# Designing a nanobody against a Colletotrichum acetyltransferase

Target acetyltransferase: MPTSSALILKPATLEDVPALTEVWFAAFAHDPEISRLWPDTPRVRAWWDDANRGDILGKPFQRFVKVVDPGAADARGRPRIAAWAKWDTSMPAERGRRYPSWCEDMPAEVCDAFIGKEEKERGRVMGDEAHYCELPLHPVRVAC

Starting nanobody (numbered sequentially, not by an antibody scheme): EVQLVESGGGLVQAGGSLRLSCVASGITVEESMLAWYRQPPGNERDWVATIDGDTLYYADSVKGRFTVSRDNAKNTLYLQMNSLEPEDTATYYCWDYLEFIWGQGTLVTVSS

The two are predicted to dock like this:
């Protein structure tokens, strides 16, 4: 029988949200572009918690999934989340605003420019087709 | 294999009450994260309420009027709707966050 260190794919829940934020910051700690947009402060962590909680509750077209390492525990004693991603199954007309308003610790003008550039590139590459591409939020990338 | 079946919809006068049921099979409601959504005629589905373990979440538009609950013995999710208004008219759906499955919906019409 193979070892029990195999990773397990499971839906993420509201209970996972603080751990999803922890994994996100750990994954991007050394990326200066990401760290500029999302500095690691208590306000930005709360902002991420609120953003992900809102998406889970109100956007059923966004499927949050986690990869669990059953051989390790997080700071709360729960099985460690090694990675997570969200899939967006919406048509463009369904999508709505991708992120809530930026919090005080975030550079609003730079964040707006980043999102505008990203949306323009998505429109150029994907057109008006339905697609499942979203920004990967952990080390195991999900390509758009 | 996983199914959610809503029932209990109907016509009710404004100010009235109605209880919706969502009977689950293939999952255990006690261990699931479940929600009620509603779709007003000609509109998108809107989130109404969620139950996750012992924690309850409600949309601002229904707080104080609607209560989500479950009966583990019957494997059923409930939505108690009180003080109904015409704006509550919609098809109500239950949703399983873990299985990504909708029920078929039950229509609630609130007349003035």

Every structure and every effect on binding here is a computed prediction, not a measurement.

## T50F + Y57I + F100P

Problem: What happens when the binder takes T50F + Y57I in CDR2, along with F100P in CDR3?

Solution: The variant ranks far lower than the start. Originally, binder T50 and Y57 meet target L57, Y57 also reaches target L14, and F100 lies against target P11 and R63. Afterward, no reliable pose emerges. Crowding at 50 or a proline-constrained CDR3 could be responsible, but their effects cannot be separated.

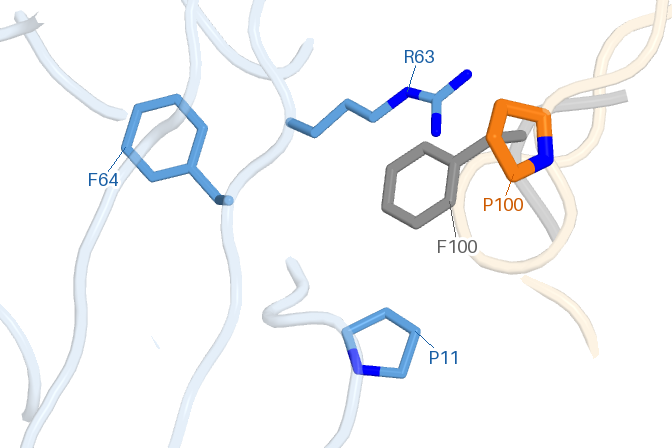
F100P overlaid on the earlier pose, with the old side chain gray, the new one orange, and target P11, R63 and F64 blue. These views use one predicted model apiece and draw its polar contacts as dashes; the text follows the consensus of the predictions, so the two can differ.

## Y57W + L98S

Problem: How does the starting design respond to a larger CDR2 ring and a small, polar CDR3 residue, Y57W + L98S?

Solution: The pair is computed to be strongly unfavorable. Binder Y57 had covered target L14 and L57, and L98 had touched target P11; the variant cannot be placed with confidence. Serine may offer too little nonpolar surface for that proline, or tryptophan may fit poorly.

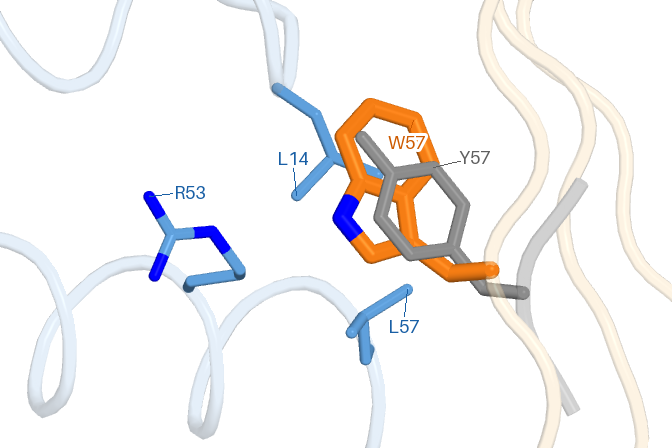
Y57W beside target L14, R53 and L57.

## M33W + W95V

Problem: Suppose CDR1 gains a tryptophan while CDR3 gives one up. What does M33W + W95V do?

Solution: It is predicted to destabilize the complex greatly, leaving the binding geometry uncertain. In the running best, M33 rests against target T13 and L14, and W95 against target P60. Aromatic faces pair well with proline rings, so valine plausibly removes useful contact, though bulk at 33 may also matter.

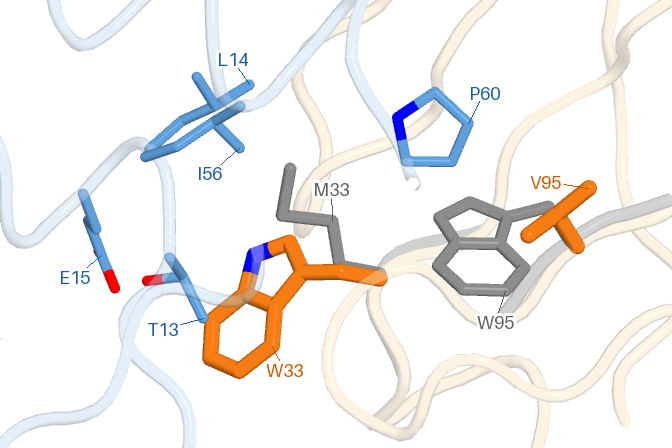
M33W + W95V overlaid on the earlier pose, with target T13, L14, E15, I56 and P60.

## Y97F + L98T + F100L

Problem: What follows from trimming three CDR3 side chains with Y97F + L98T + F100L?

Solution: The design ranks far lower, and the start remains the running best. There, Y97 touches target I56 and L57 and hydrogen-bonds to the latter's backbone, while L98 and F100 share target P11. The variant has no dependable pose, perhaps because several neighboring contacts are reduced at once.

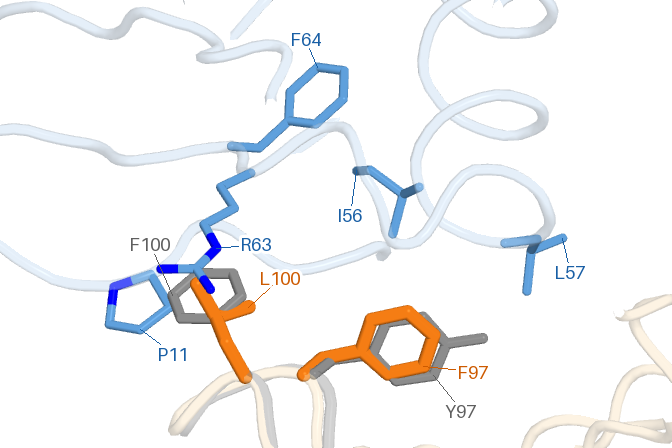
Y97F + F100L overlaid on the earlier pose, with target P11, I56, L57, R63 and F64.

## Y97F + L98F

Problem: And if CDR3 carries adjacent phenylalanines, Y97F + L98F?

Solution: The effect is computed to be about neutral, so neither mutation is kept. Binder F97 still meets target I56 and L57 but loses the hydrogen bond, and F98 spans target P11 and T13. Elsewhere, binder D52 gains hydrogen bonds to the backbone of target L14 and E15, while binder Y57 leaves target L57. The gains and losses may cancel.

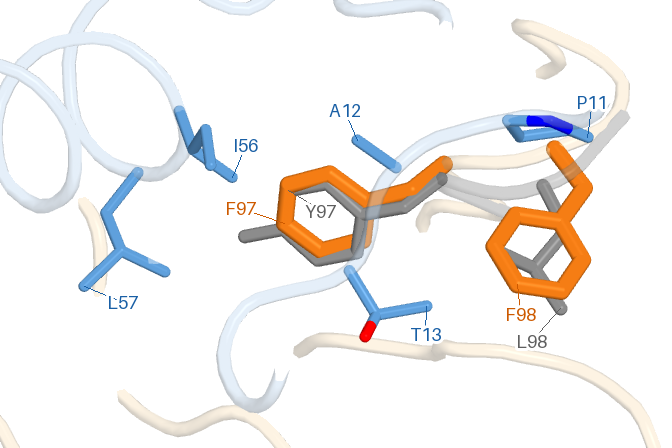
Y97F + L98F with target P11, A12, T13, I56 and L57.

## T50V + G53K

Problem: In CDR2, T50V + G53K removes a hydroxyl and adds a positive charge. Which way does the ranking go?

Solution: The variant ranks higher and becomes the running best. Where G53 had no steady contact, K53 forms a salt bridge with target E15, and V50 touches target L57 as threonine did. Binder F100 gains target F61, although Y57 and Y97 lose their contacts with target L57. The charge pair is the likeliest benefit, but it is not tested alone.

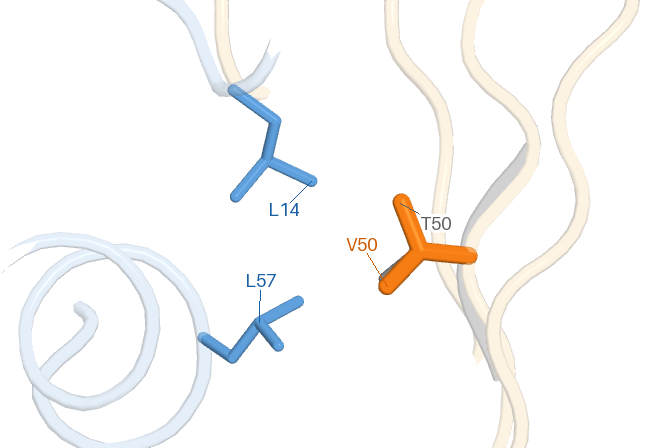
T50V near target L14 and L57.

## T28D + V50T

Problem: What comes of adding an acid to CDR1 and restoring the CDR2 threonine, T28D + V50T?

Solution: This is predicted to stabilize the complex, and the running best now carries T28D + G53K. Neither residue at 28 steadily contacts the target, and both residues at 50 meet target L57, so their own contacts do not explain the gain. It may be indirect: binder W47 gains target G58, Y57 regains target L57, and D52 no longer sits close to the like charge of target E15. Binder M33, meanwhile, loses target T13.

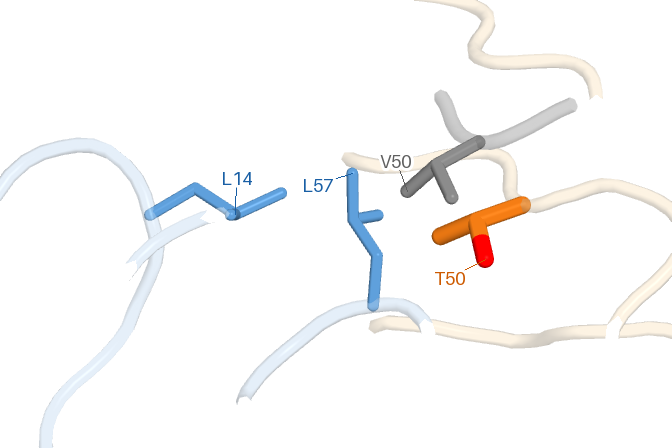
V50T near target L14 and L57.

## Y97F + L98I

Problem: How does this running best take Y97F + L98I, two conservative CDR3 mutations?

Solution: They are computed to be highly unfavorable, and no trustworthy pose results. Beforehand, Y97 touches target A12 and I56 and hydrogen-bonds to the A12 backbone, while L98 meets target P11. Since Y97F was tolerated beside F98, isoleucine's branching near the backbone is a suspect, although the hydroxyl may matter more in this background.

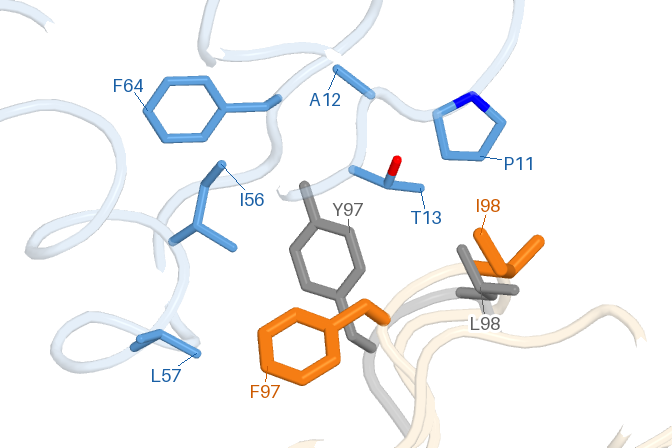
Y97F + L98I with target P11, A12, T13, I56, L57 and F64.

## D52N + F100W

Problem: D52N + F100W neutralizes a CDR2 acid and enlarges a CDR3 ring. What is the net effect?

Solution: The variant ranks lower and is set aside. Binder W100 extends beyond target R63 to P11 and V65, and residue 52 trades contact with target L14 for a hydrogen bond to E15. Binder Y97 shifts from target A12 to L57. The salt bridge from K53 to target E15 disappears, which may outweigh the added contact.

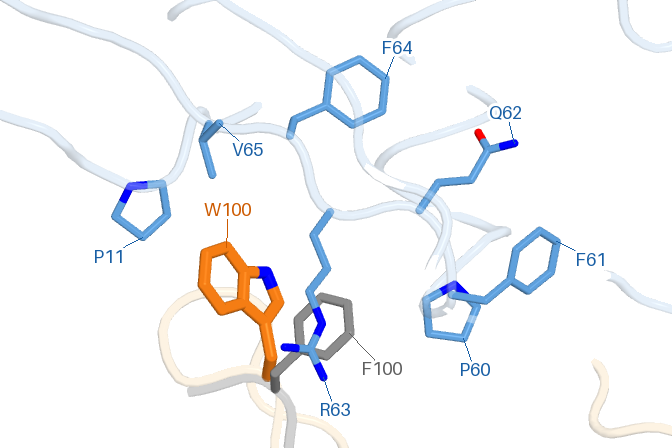
F100W with target P11 and P60 through V65.

## T50W + W95M

Problem: What if tryptophan enters CDR2 and a flexible methionine enters CDR3, through T50W + W95M?

Solution: The pair is predicted to destabilize the complex severely. Binder T50 had met target L57, and W95 target P60; now no arrangement is convincing. As in earlier variants, a large ring may not fit at 50, and the ring at 95 may be hard to replace.

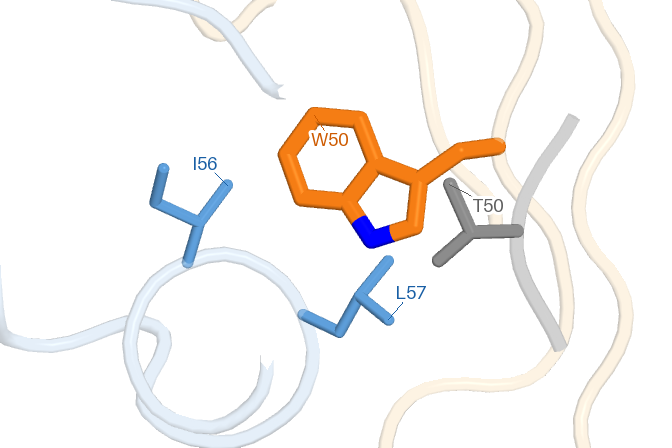
T50W beside target I56 and L57.

## D52V + E99Y + F100P

Problem: Where does D52V + E99Y + F100P land, replacing an acid in each of CDR2 and CDR3 and adding a proline?

Solution: It ranks far lower, with no well-defined pose. In the running best, D52 touches target L14, F100 lies against target R63, and E99 only grazes that arginine. Both variants containing P100 fare poorly, suggesting that proline distorts the loop or sacrifices needed surface, though neither isolates it.

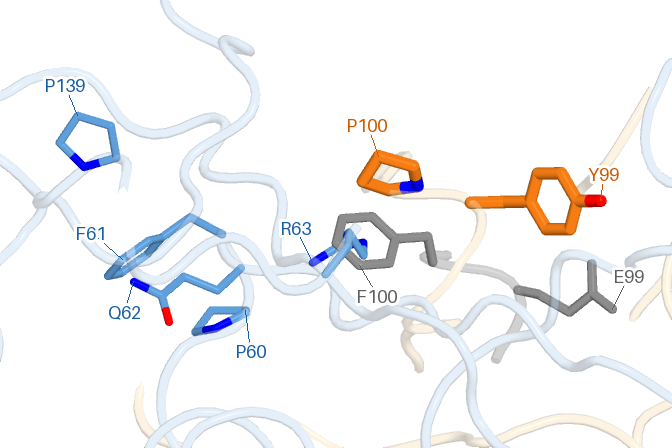
E99Y + F100P with target P60 through R63 and P139.

## D54E + L98N + F100Y

Problem: Consider a longer CDR2 acid and a more polar CDR3. How does D54E + L98N + F100Y fare?

Solution: The combination is computed to be very unfavorable. Binder residue 54 still has no steady partner, and Y100 keeps the contact with target R63. N98 only brushes target P11, where leucine sat firmly. Lost nonpolar contact may contribute, but so modest a change does not fully explain the drop.

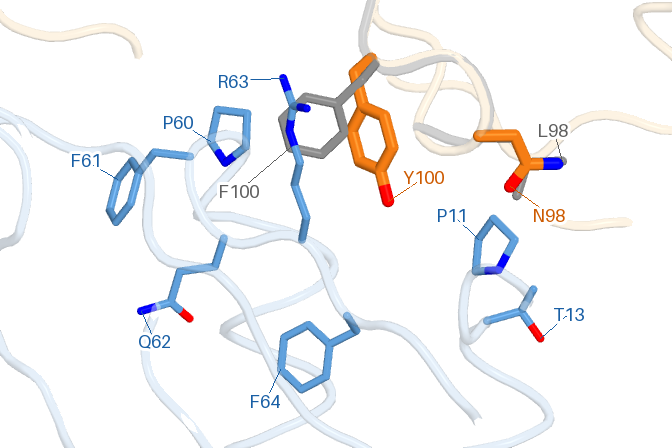
L98N + F100Y with target P11, T13 and P60 through F64.

## M33Q + D52Y + F100W

Problem: What does M33Q + D52Y + F100W do, with an amide in CDR1 and large rings in CDR2 and CDR3?

Solution: It is predicted to stabilize the complex, and all three mutations join the running best. M33 had touched target L14 and I56; Q33 keeps L14 and hydrogen-bonds to its backbone. Y52 spreads from target L14 onto T13 and E15, W100 adds target P60 and Q62 to R63, and the K53 salt bridge survives. Because F100W ranked lower alongside D52N, the difference appears to lie at 33, 52 or both.

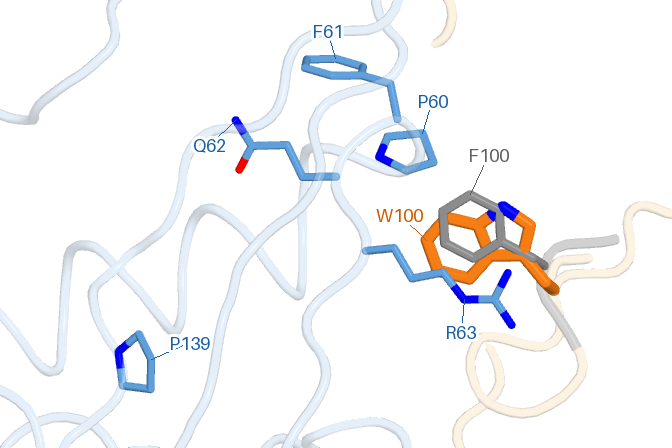
F100W with target P60 through R63 and P139.

## Y57H + Y97R

Problem: What happens when Y57H + Y97R replaces a tyrosine in each of CDR2 and CDR3?

Solution: The variant ranks far lower. Binder H57 keeps target L57 but loses L14 and R53. R97 retains the hydrogen bond to the target A12 backbone and the contact with I56, while its other packing moves from A12 to F64. Binder W47 and Y52 gain hydrogen bonds to the target L57 backbone and T13, respectively, yet these apparently cannot replace the tyrosines' broad surfaces.

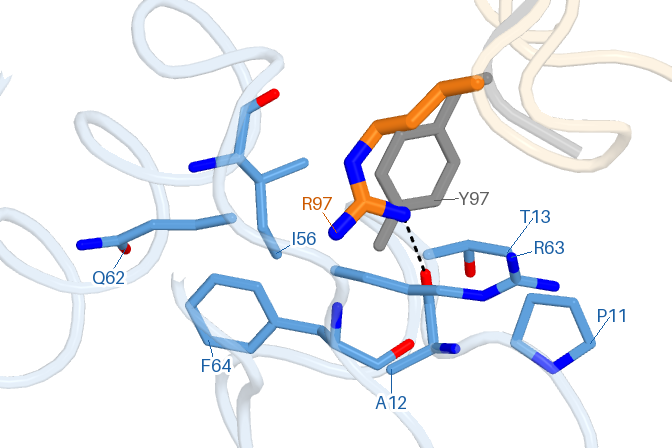
Y97R with target P11 through T13, I56 and Q62 through F64.

## Q33N + W95L + L98Q

Problem: Q33N + W95L + L98Q shortens the CDR1 amide and alters two nonpolar CDR3 residues. What should we expect?

Solution: The set is computed to be strongly unfavorable, so the running best stands. There, Q33 hydrogen-bonds to the target L14 backbone, while W95 and L98 cover target P60 and P11. The variant's placement is unresolved. Asparagine may fall short of the backbone, and both prolines may lose suitable partners.

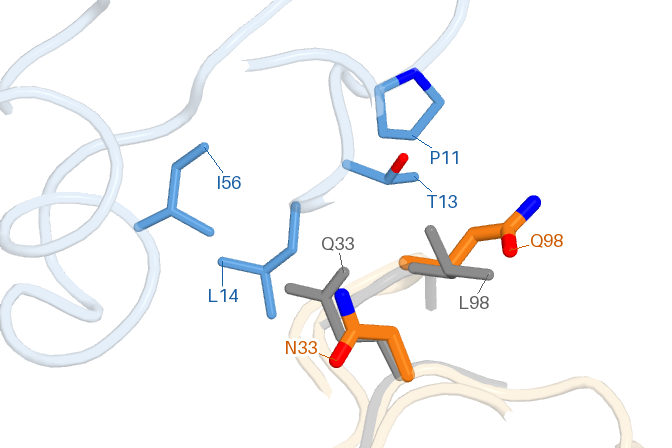
Q33N + L98Q overlaid on the earlier pose, with target P11, T13, L14 and I56.

## T28D + M33Q + D52Y + G53K + F100W

These mutations make up the overall best design, which ranks far higher than the start and has a confidently predicted interface.

Final nanobody: EVQLVESGGGLVQAGGSLRLSCVASGIDVEESQLAWYRQPPGNERDWVATIYKDTLYYADSVKGRFTVSRDNAKNTLYLQMNSLEPEDTATYYCWDYLEWIWGQGTLVTVSS

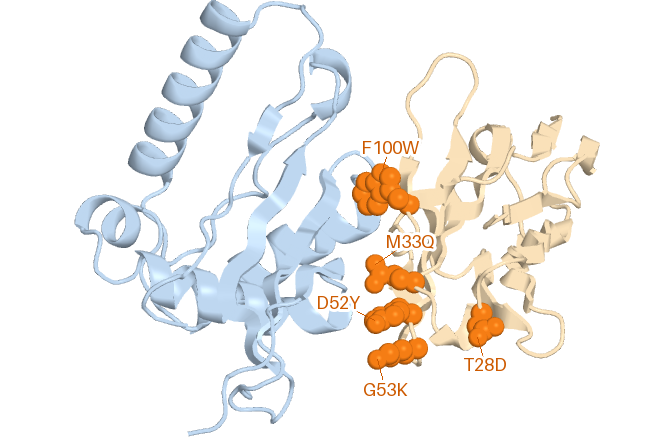
The final complex, with the target pale blue, the binder pale orange, and side chains that differ from the start as orange spheres.

## What does this target want from a binder?

The predictions favor aromatic and nonpolar cover over target P11, L14, I56, L57 and P60. Binder Y37, W95, W100 and W102 gather around P60, while W47, T50 and Y57 meet target L57. The framework residues among these, Y37, W47 and W102, are never varied. Position 98, facing target P11, suits leucine and perhaps phenylalanine.

They also favor well-placed polar partners. Binder Q33, Y37 and Y97 hydrogen-bond to the target backbone at L14, L57 and A12, respectively. A positive residue at 53 pairs with target E15, beside a tyrosine at 52 that lies across target T13 to E15.

They disfavor variants with large rings at 50, nonaromatic residues at 95, polar or beta-branched residues at 98, proline at 100, or replacements for Y57. Each of these mutations comes with others, so the cautions are inferences from combinations.